The target is a bacterial DUF4258 domain-containing protein, possibly just one domain of it. The site combines strands, neighbouring loops and a positively charged helical stretch.

Target sequence: MRCREVKFSGHALRRMFERRISVDDVLAVVASGEVITEYPEDAPFPSYLILGFVRSLPIHVVVAKDKLSETCLTITAYPPDPAQWNVDFKTRRTP

Starting nanobody: EVQLVESGGGLVQPGGSLTLSCAASGSSISDLNLAWYRQAPGKKRELVAGIMIADITGYMDSVKGRFTISRDNAKNSVYLQMNSLRAEDTAVYYCAATKWDGGDRFQYWGQGTLVTVSS

Folding the sequences together gives this model.
């Protein structure tokens, strides 16, 4: 995903700290990861779920993107739970 | 569980002003992305304005310059200031919140408040 600038809220930084996910981890996933879900109706800007791998571990990053400025705001980041995600980490398990 | 209660709707003349309020409980609004939607009779619900955790705001084109979304974390409330109201602004206005908990995305809705713009 192309971002001219990547910002982090205090909420996102707290969640990243709890999950041992660094700013550099998130930047790598945003730059080189795969967009696996889009939320085009999210307010105020559309949101994207991005899959990447850092140190061979899967990381999901959620960003909102202002398409005009190409500014991306990190909403959250987490390791995908294998109980909720298929082995590709791209599709949710069907109950 | 997040609960949202809208208030401040009513009847107003064209060109008038109105402030909508949305009181949240069950979570701090500092952890939420918040938005106002509206639905006129016979129309689809549409996004009016949103405010993100970092106070980044966005507006639909038809309300830019007339409406202002804001939050007050101490009162756990979100507001929509509506100025220069027009007949086409008549709708039920809904407050909505999005919360992320790990990979889970939760969306919460209030019951709505009616705004009628009529001469």
């Amino acid at each position: 995903m192309r971002c001219r600038e990547v910002k982090f809220s205090g909420h996102a930084l707290r969640r990243m700290f709890e999950r041992r996910i660094s700013v550099d981890d998130v930047l790598a996933v945003v730059a080189s990861g795969e967009v696996i879900t889009e939320y085009p109706e999210d307010a105020p800007f559309p949101s994207y779920l991005i899959l990447g791998f850092v140190r061979s571990l899967p990381i999901h990053v959620v960003v909102a993107k202002d398409k005009l400025s190409e500014t991306c705001l990190t909403i959250t980041a987490y390791p995908p739970d294998p109980a909720q995600w298929n082995v590709d980490f791209k599709t949710r398990r069907t109950p | 569980e997040v609960q949202l209660v809208e208030s401040g709707g009513g009847l107003v003349q064209p060109g008038g002003s109105l402030t909508l309020s949305c009181a949240a409980s069950g979570s701090s609004i500092s952890d939420l992305n918040l938005a106002w939607y509206r639905q006129a009779p016979g129309k689809k619900r549409e996004l009016v304005a949103g405010i993100m955790i970092a106070d980044i705001t966005g507006y639909m084109d038809s309300v830019k310059g007339r409406f202002t979304i804001s939050r007050d974390n101490a009162k756990n409330s979100v507001y929509l200031q509506m100025n220069s109201l027009r007949a086409e602004d008549t709708a039920v206005y809904y407050c909505a919140a999005t919360k992320w908990d790990g990979g889970d995305r939760f969306q919460y809705w209030g019951q709505g408040t009616l705004v009628t713009v009529s001469s």

Numbering runs sequentially along each chain, not by an antibody scheme. All structures and binding changes here come from computation, not from experiment. Each candidate mutates the template, the best nanobody so far.

## Candidate 1: M52W

In CDR2, M52 rests against target P44, A64, L73 and I75. What does M52W do?

Prediction: Computed binding goes down sharply, and the template stays. The model cannot place this binder reliably, perhaps because the rigid indole does not fit where flexible methionine did.

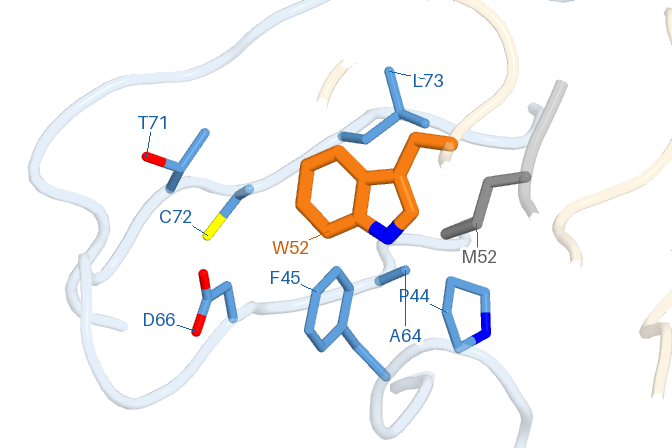
M52W, with the old side chain gray, the new one orange, and target residues including P44, F45, A64 and L73 blue. Only one of the repeated predictions is pictured each time, with dashes for its possible hydrogen bonds; the text counts only contacts that most of the models share.

## Candidate 2: I53F

Next door, I53 touches target S9 and H11. How does I53F fare?

Prediction: The mutation is predicted to be strongly beneficial and enters the template. F53 lies against target K7, F8, S9 and L73, although binder M52 loses touch with target I75. The broad ring probably covers the strands more fully.

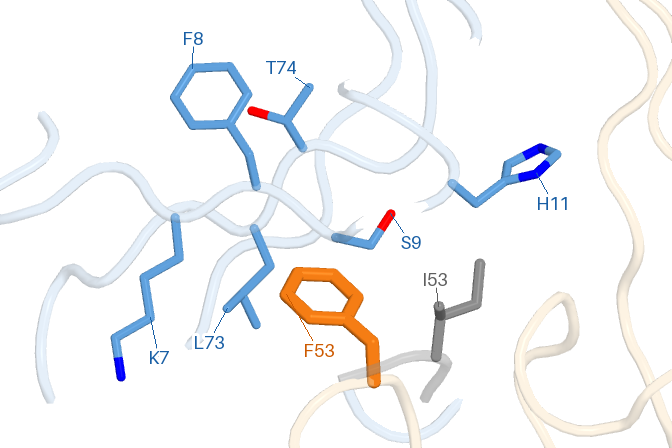
I53F beside target K7, F8, S9, H11 and L73.

## Candidate 3: M52A

M52 now meets target P44, F45, A64 and L73. What follows from M52A?

Prediction: Predicted affinity falls, so methionine stays. Alanine reaches only target P44, likely leaving hydrophobic surface uncovered.

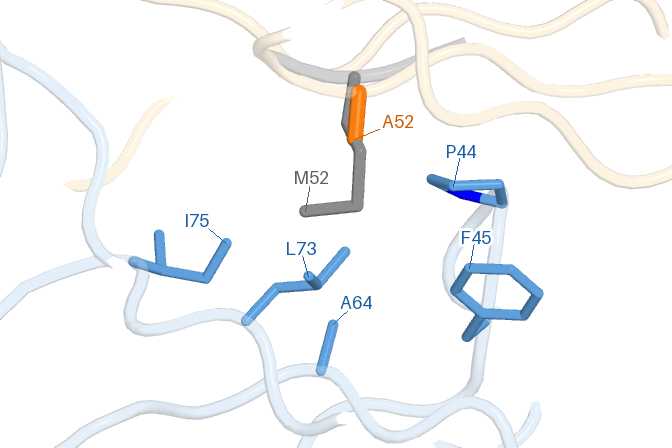
M52A with target P44, F45, A64 and L73.

## Candidate 4: M52V

What if M52V replaces the same methionine with a branched side chain?

Prediction: This is predicted to be deleterious too, and is dropped. Valine also touches only target P44. Binder D31 gains a hydrogen bond to target H11, and binder F53 meets target T74, but these apparently cannot make up for the lost reach.

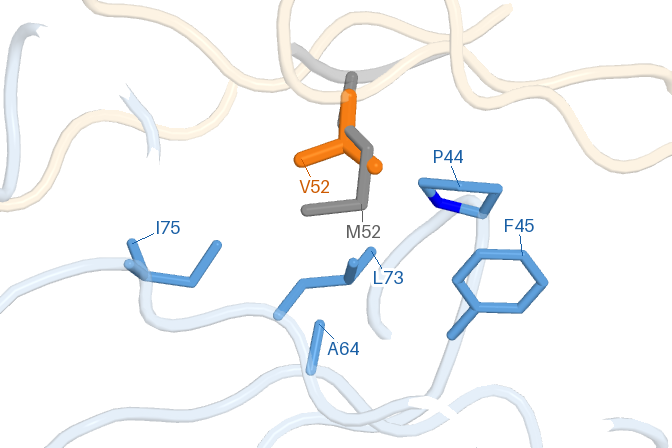
M52V with target P44, F45, A64 and L73.

## Candidate 5: D104W

D104 in CDR3 forms a salt bridge with target R92. What does D104W change?

Prediction: The effect is predicted to be neutral, and D104 remains. Tryptophan lies against target Q84 and R92 and hydrogen-bonds to Q84, plausibly offsetting the lost charge pair.

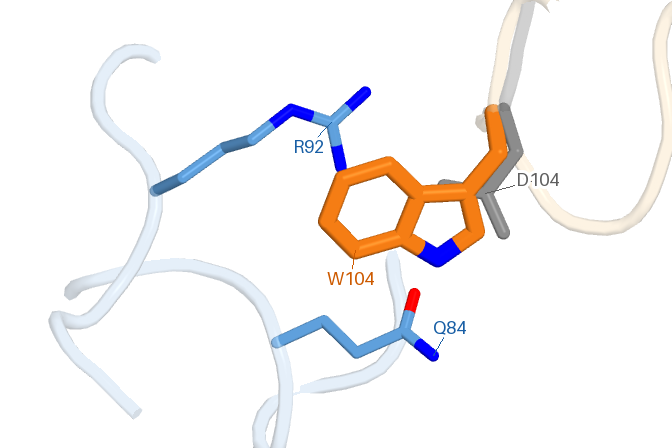
D104W near target Q84 and R92.

## Candidate 6: G102D

G102 in CDR3 only grazes target R19, T76 and Y78. What happens with G102D?

Prediction: Computed binding goes up, and D102 is carried forward. It forms salt bridges with target R15 and R19 and leans on Y78, which gains a hydrogen bond from the binder's G103 backbone. A negative charge likely suits this arginine-rich patch.

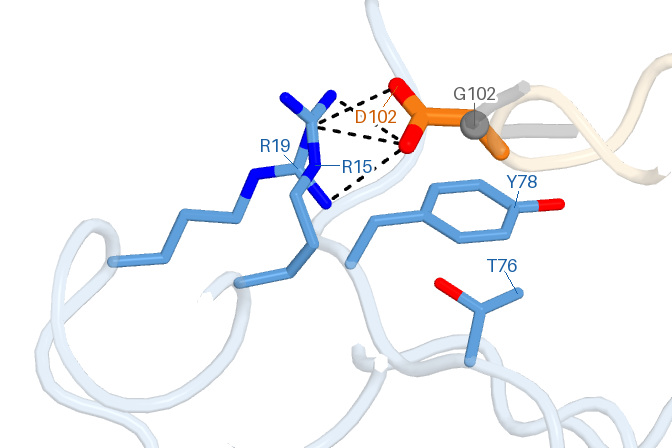
G102D among target R15, R19, T76 and Y78.

## Candidate 7: D102T

With D102 pairing with target R15 and R19 and touching Y78, how does D102T compare?

Prediction: Predicted affinity falls, and the template keeps aspartate. Threonine hydrogen-bonds to target R19 and still touches Y78, but the salt bridges vanish, as does binder G103's bond to Y78. Polarity alone seems a poor substitute for charge.

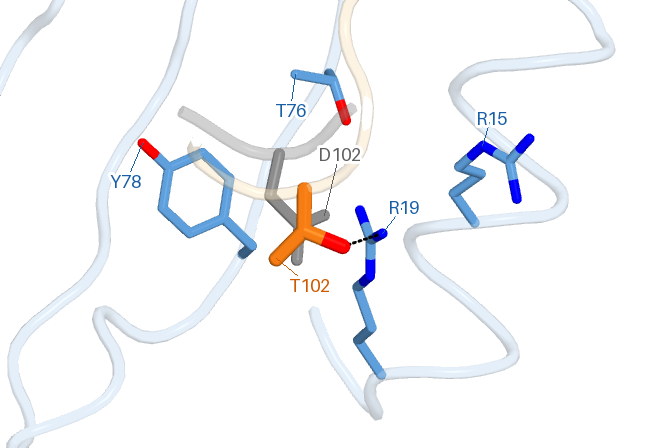
D102T among target R15, R19, T76 and Y78.

## Candidate 8: G58K

In CDR2, G58 has only glancing contact with target P44 and F45. What comes of G58K?

Prediction: It is predicted to be beneficial and joins the template. Lysine lies along both loop residues without a salt bridge, so its hydrocarbon stem probably matters. Binder N33 also gains contact with target P44, while binder Y37 loses a hydrogen bond to the backbone of target E41.

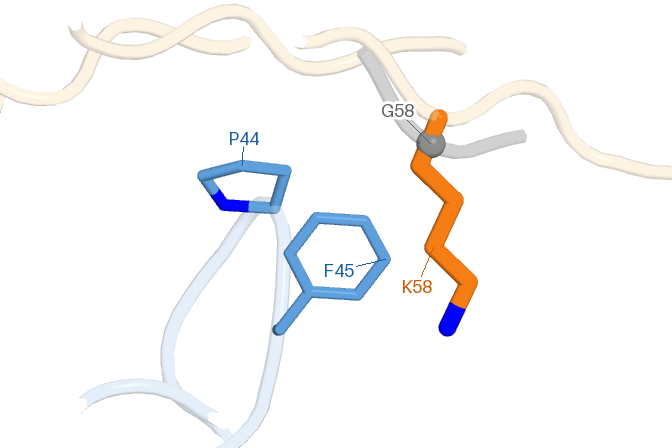
G58K beside target P44 and F45.

## Candidate 9: N33H

N33 in CDR1 now touches target P44. How does N33H affect binding?

Prediction: Computed binding goes down, so N33 stays. Histidine contacts target I75 instead of P44, and its ring may fit awkwardly between loop and strand.

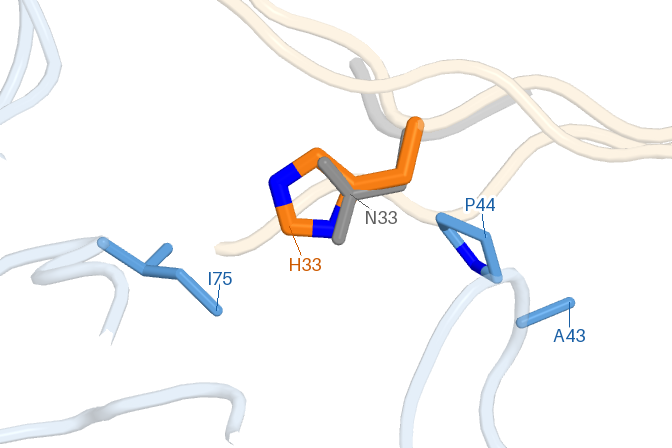
N33H with target A43, P44 and I75.

## Candidate 10: D31E

D31 in CDR1 makes a salt bridge with target R14. What does the extra methylene of D31E do?

Prediction: Predicted affinity holds about level, and the template is unchanged. Glutamate merely brushes target H11 and R14, suggesting that the lost bridge contributes little.

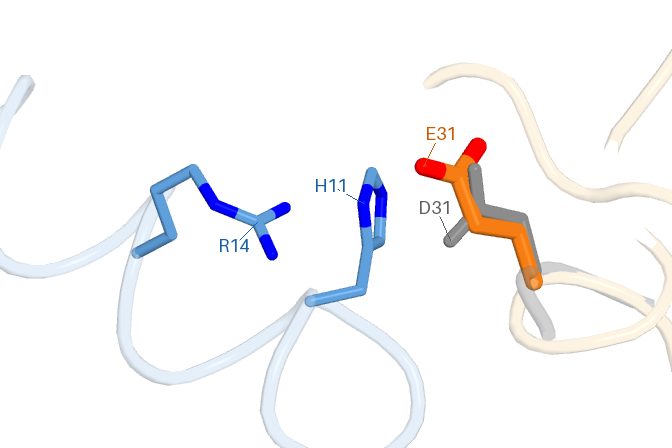
D31E near target H11 and R14.

## Candidate 11: W100H

W100 in CDR3 sits against target Y39, V62 and I75. How does W100H perform?

Prediction: The swap is predicted to be neutral and is not adopted. Histidine keeps those contacts and hydrogen-bonds to target D42, while binder N33 bonds to the backbone of target A43. These polar gains may balance the smaller ring.

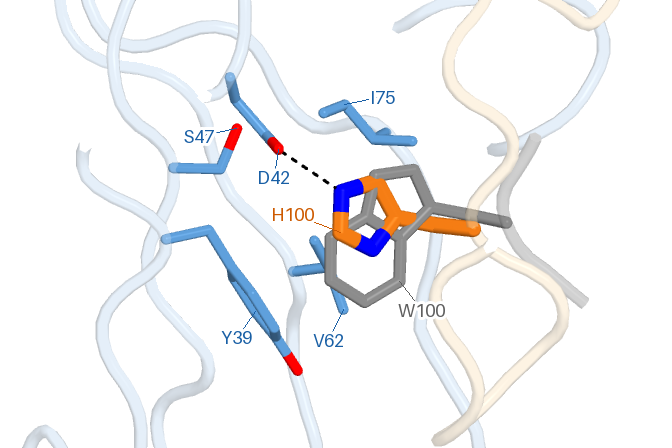
W100H amid target Y39, D42, V62 and I75.

## Candidate 12: D101E

D101 in CDR3 has no lasting contact with the target. What is the effect of D101E?

Prediction: Computed binding is essentially unchanged, and D101 remains. Glutamate finds no stable partner either, which probably explains the indifference.

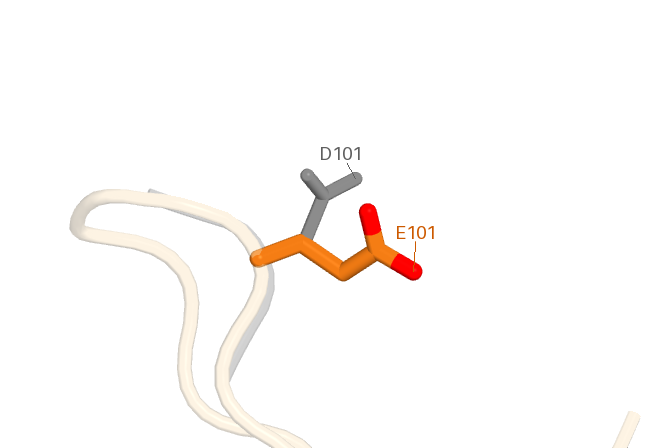
D101E, with no target residue near enough to be drawn.

## Candidate 13: F53R

F53 covers target K7, F8, S9 and L73. Where does F53R lead?

Prediction: Predicted affinity falls steeply, and phenylalanine is retained. Arginine touches only target S9, and binder N33 loses target P44. Lost ring packing is the likely cause, perhaps worsened by placing a positive charge near target K7.

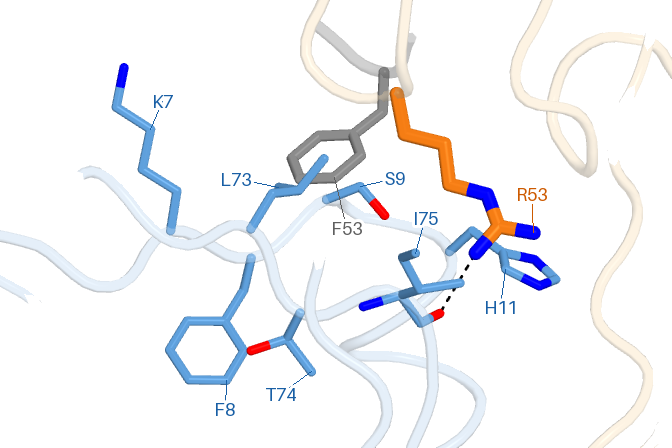
F53R beside target K7, F8, S9 and L73.

## Candidate 14: M52A

In the current template, M52 contacts target P44, F45, A64, L73 and I75. What does M52A do in this setting?

Prediction: Once again it is predicted to be deleterious and is set aside. Only the contact with target P44 survives, so the intervening mutations apparently do not relieve the need to fill this space.

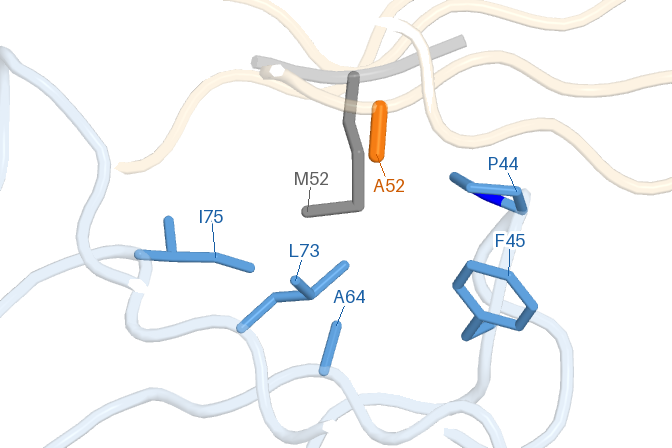
M52A with target P44, F45, A64, L73 and I75.

## Candidate 15: N33L

N33 rests on target P44. What about N33L, similar in size but nonpolar?

Prediction: Computed binding goes down, leaving asparagine in place. Leucine keeps target P44 and adds I75, so the contacts do not explain the decline.

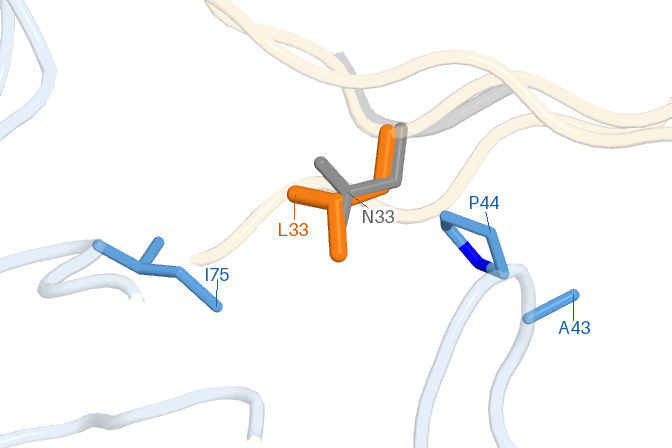
N33L with target A43, P44 and I75.

## Candidate 16: G103V

The backbone of G103 in CDR3 hydrogen-bonds to target Y78 and R92. What does G103V bring?

Prediction: The mutation is predicted to be deleterious, and glycine stays. Valine touches target Y78 and W85, and binder F53 gains target T74, but both backbone bonds disappear. A branched side chain may disfavor the loop shape they require.

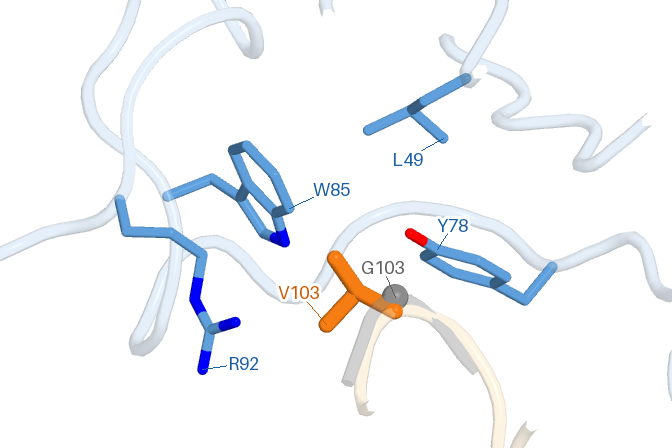
G103V near target Y78, W85 and R92.

## What does this target want from a binder?

The best design is I53F+G58K+G102D, with predicted binding far better than the start's and a confidently modelled interface.

Final sequence: EVQLVESGGGLVQPGGSLTLSCAASGSSISDLNLAWYRQAPGKKRELVAGIMFADITKYMDSVKGRFTISRDNAKNSVYLQMNSLRAEDTAVYYCAATKWDDGDRFQYWGQGTLVTVSS

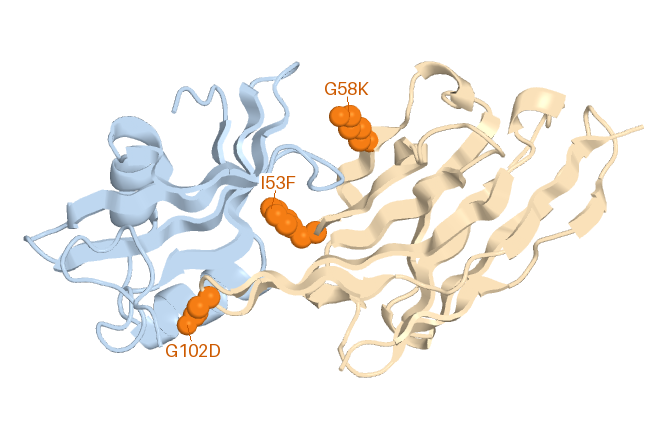
The final complex, with the target pale blue, the binder pale orange and side chains that differ from the start as orange spheres.

In CDR2, the predictions favor close nonpolar packing: flexible methionine at 52 against target P44, F45, A64, L73 and I75, an aromatic ring at 53 over the strands, and a long side chain such as lysine at 58 along target P44 and F45.

In CDR3, they favor an acid at 102, which in the final model keeps its salt bridge to target R19 though not R15, and glycine at 103 for backbone bonds to target Y78 and R92. Binder position 100 accepts tryptophan or histidine against target Y39, V62 and I75, and the mutations tried at 101, 104 and CDR1 position 31 make little predicted difference.

The predictions argue against shortening binder M52 or enlarging it to tryptophan, putting arginine at 53, removing the charge at 102, adding valine at 103, or replacing N33 with histidine or leucine.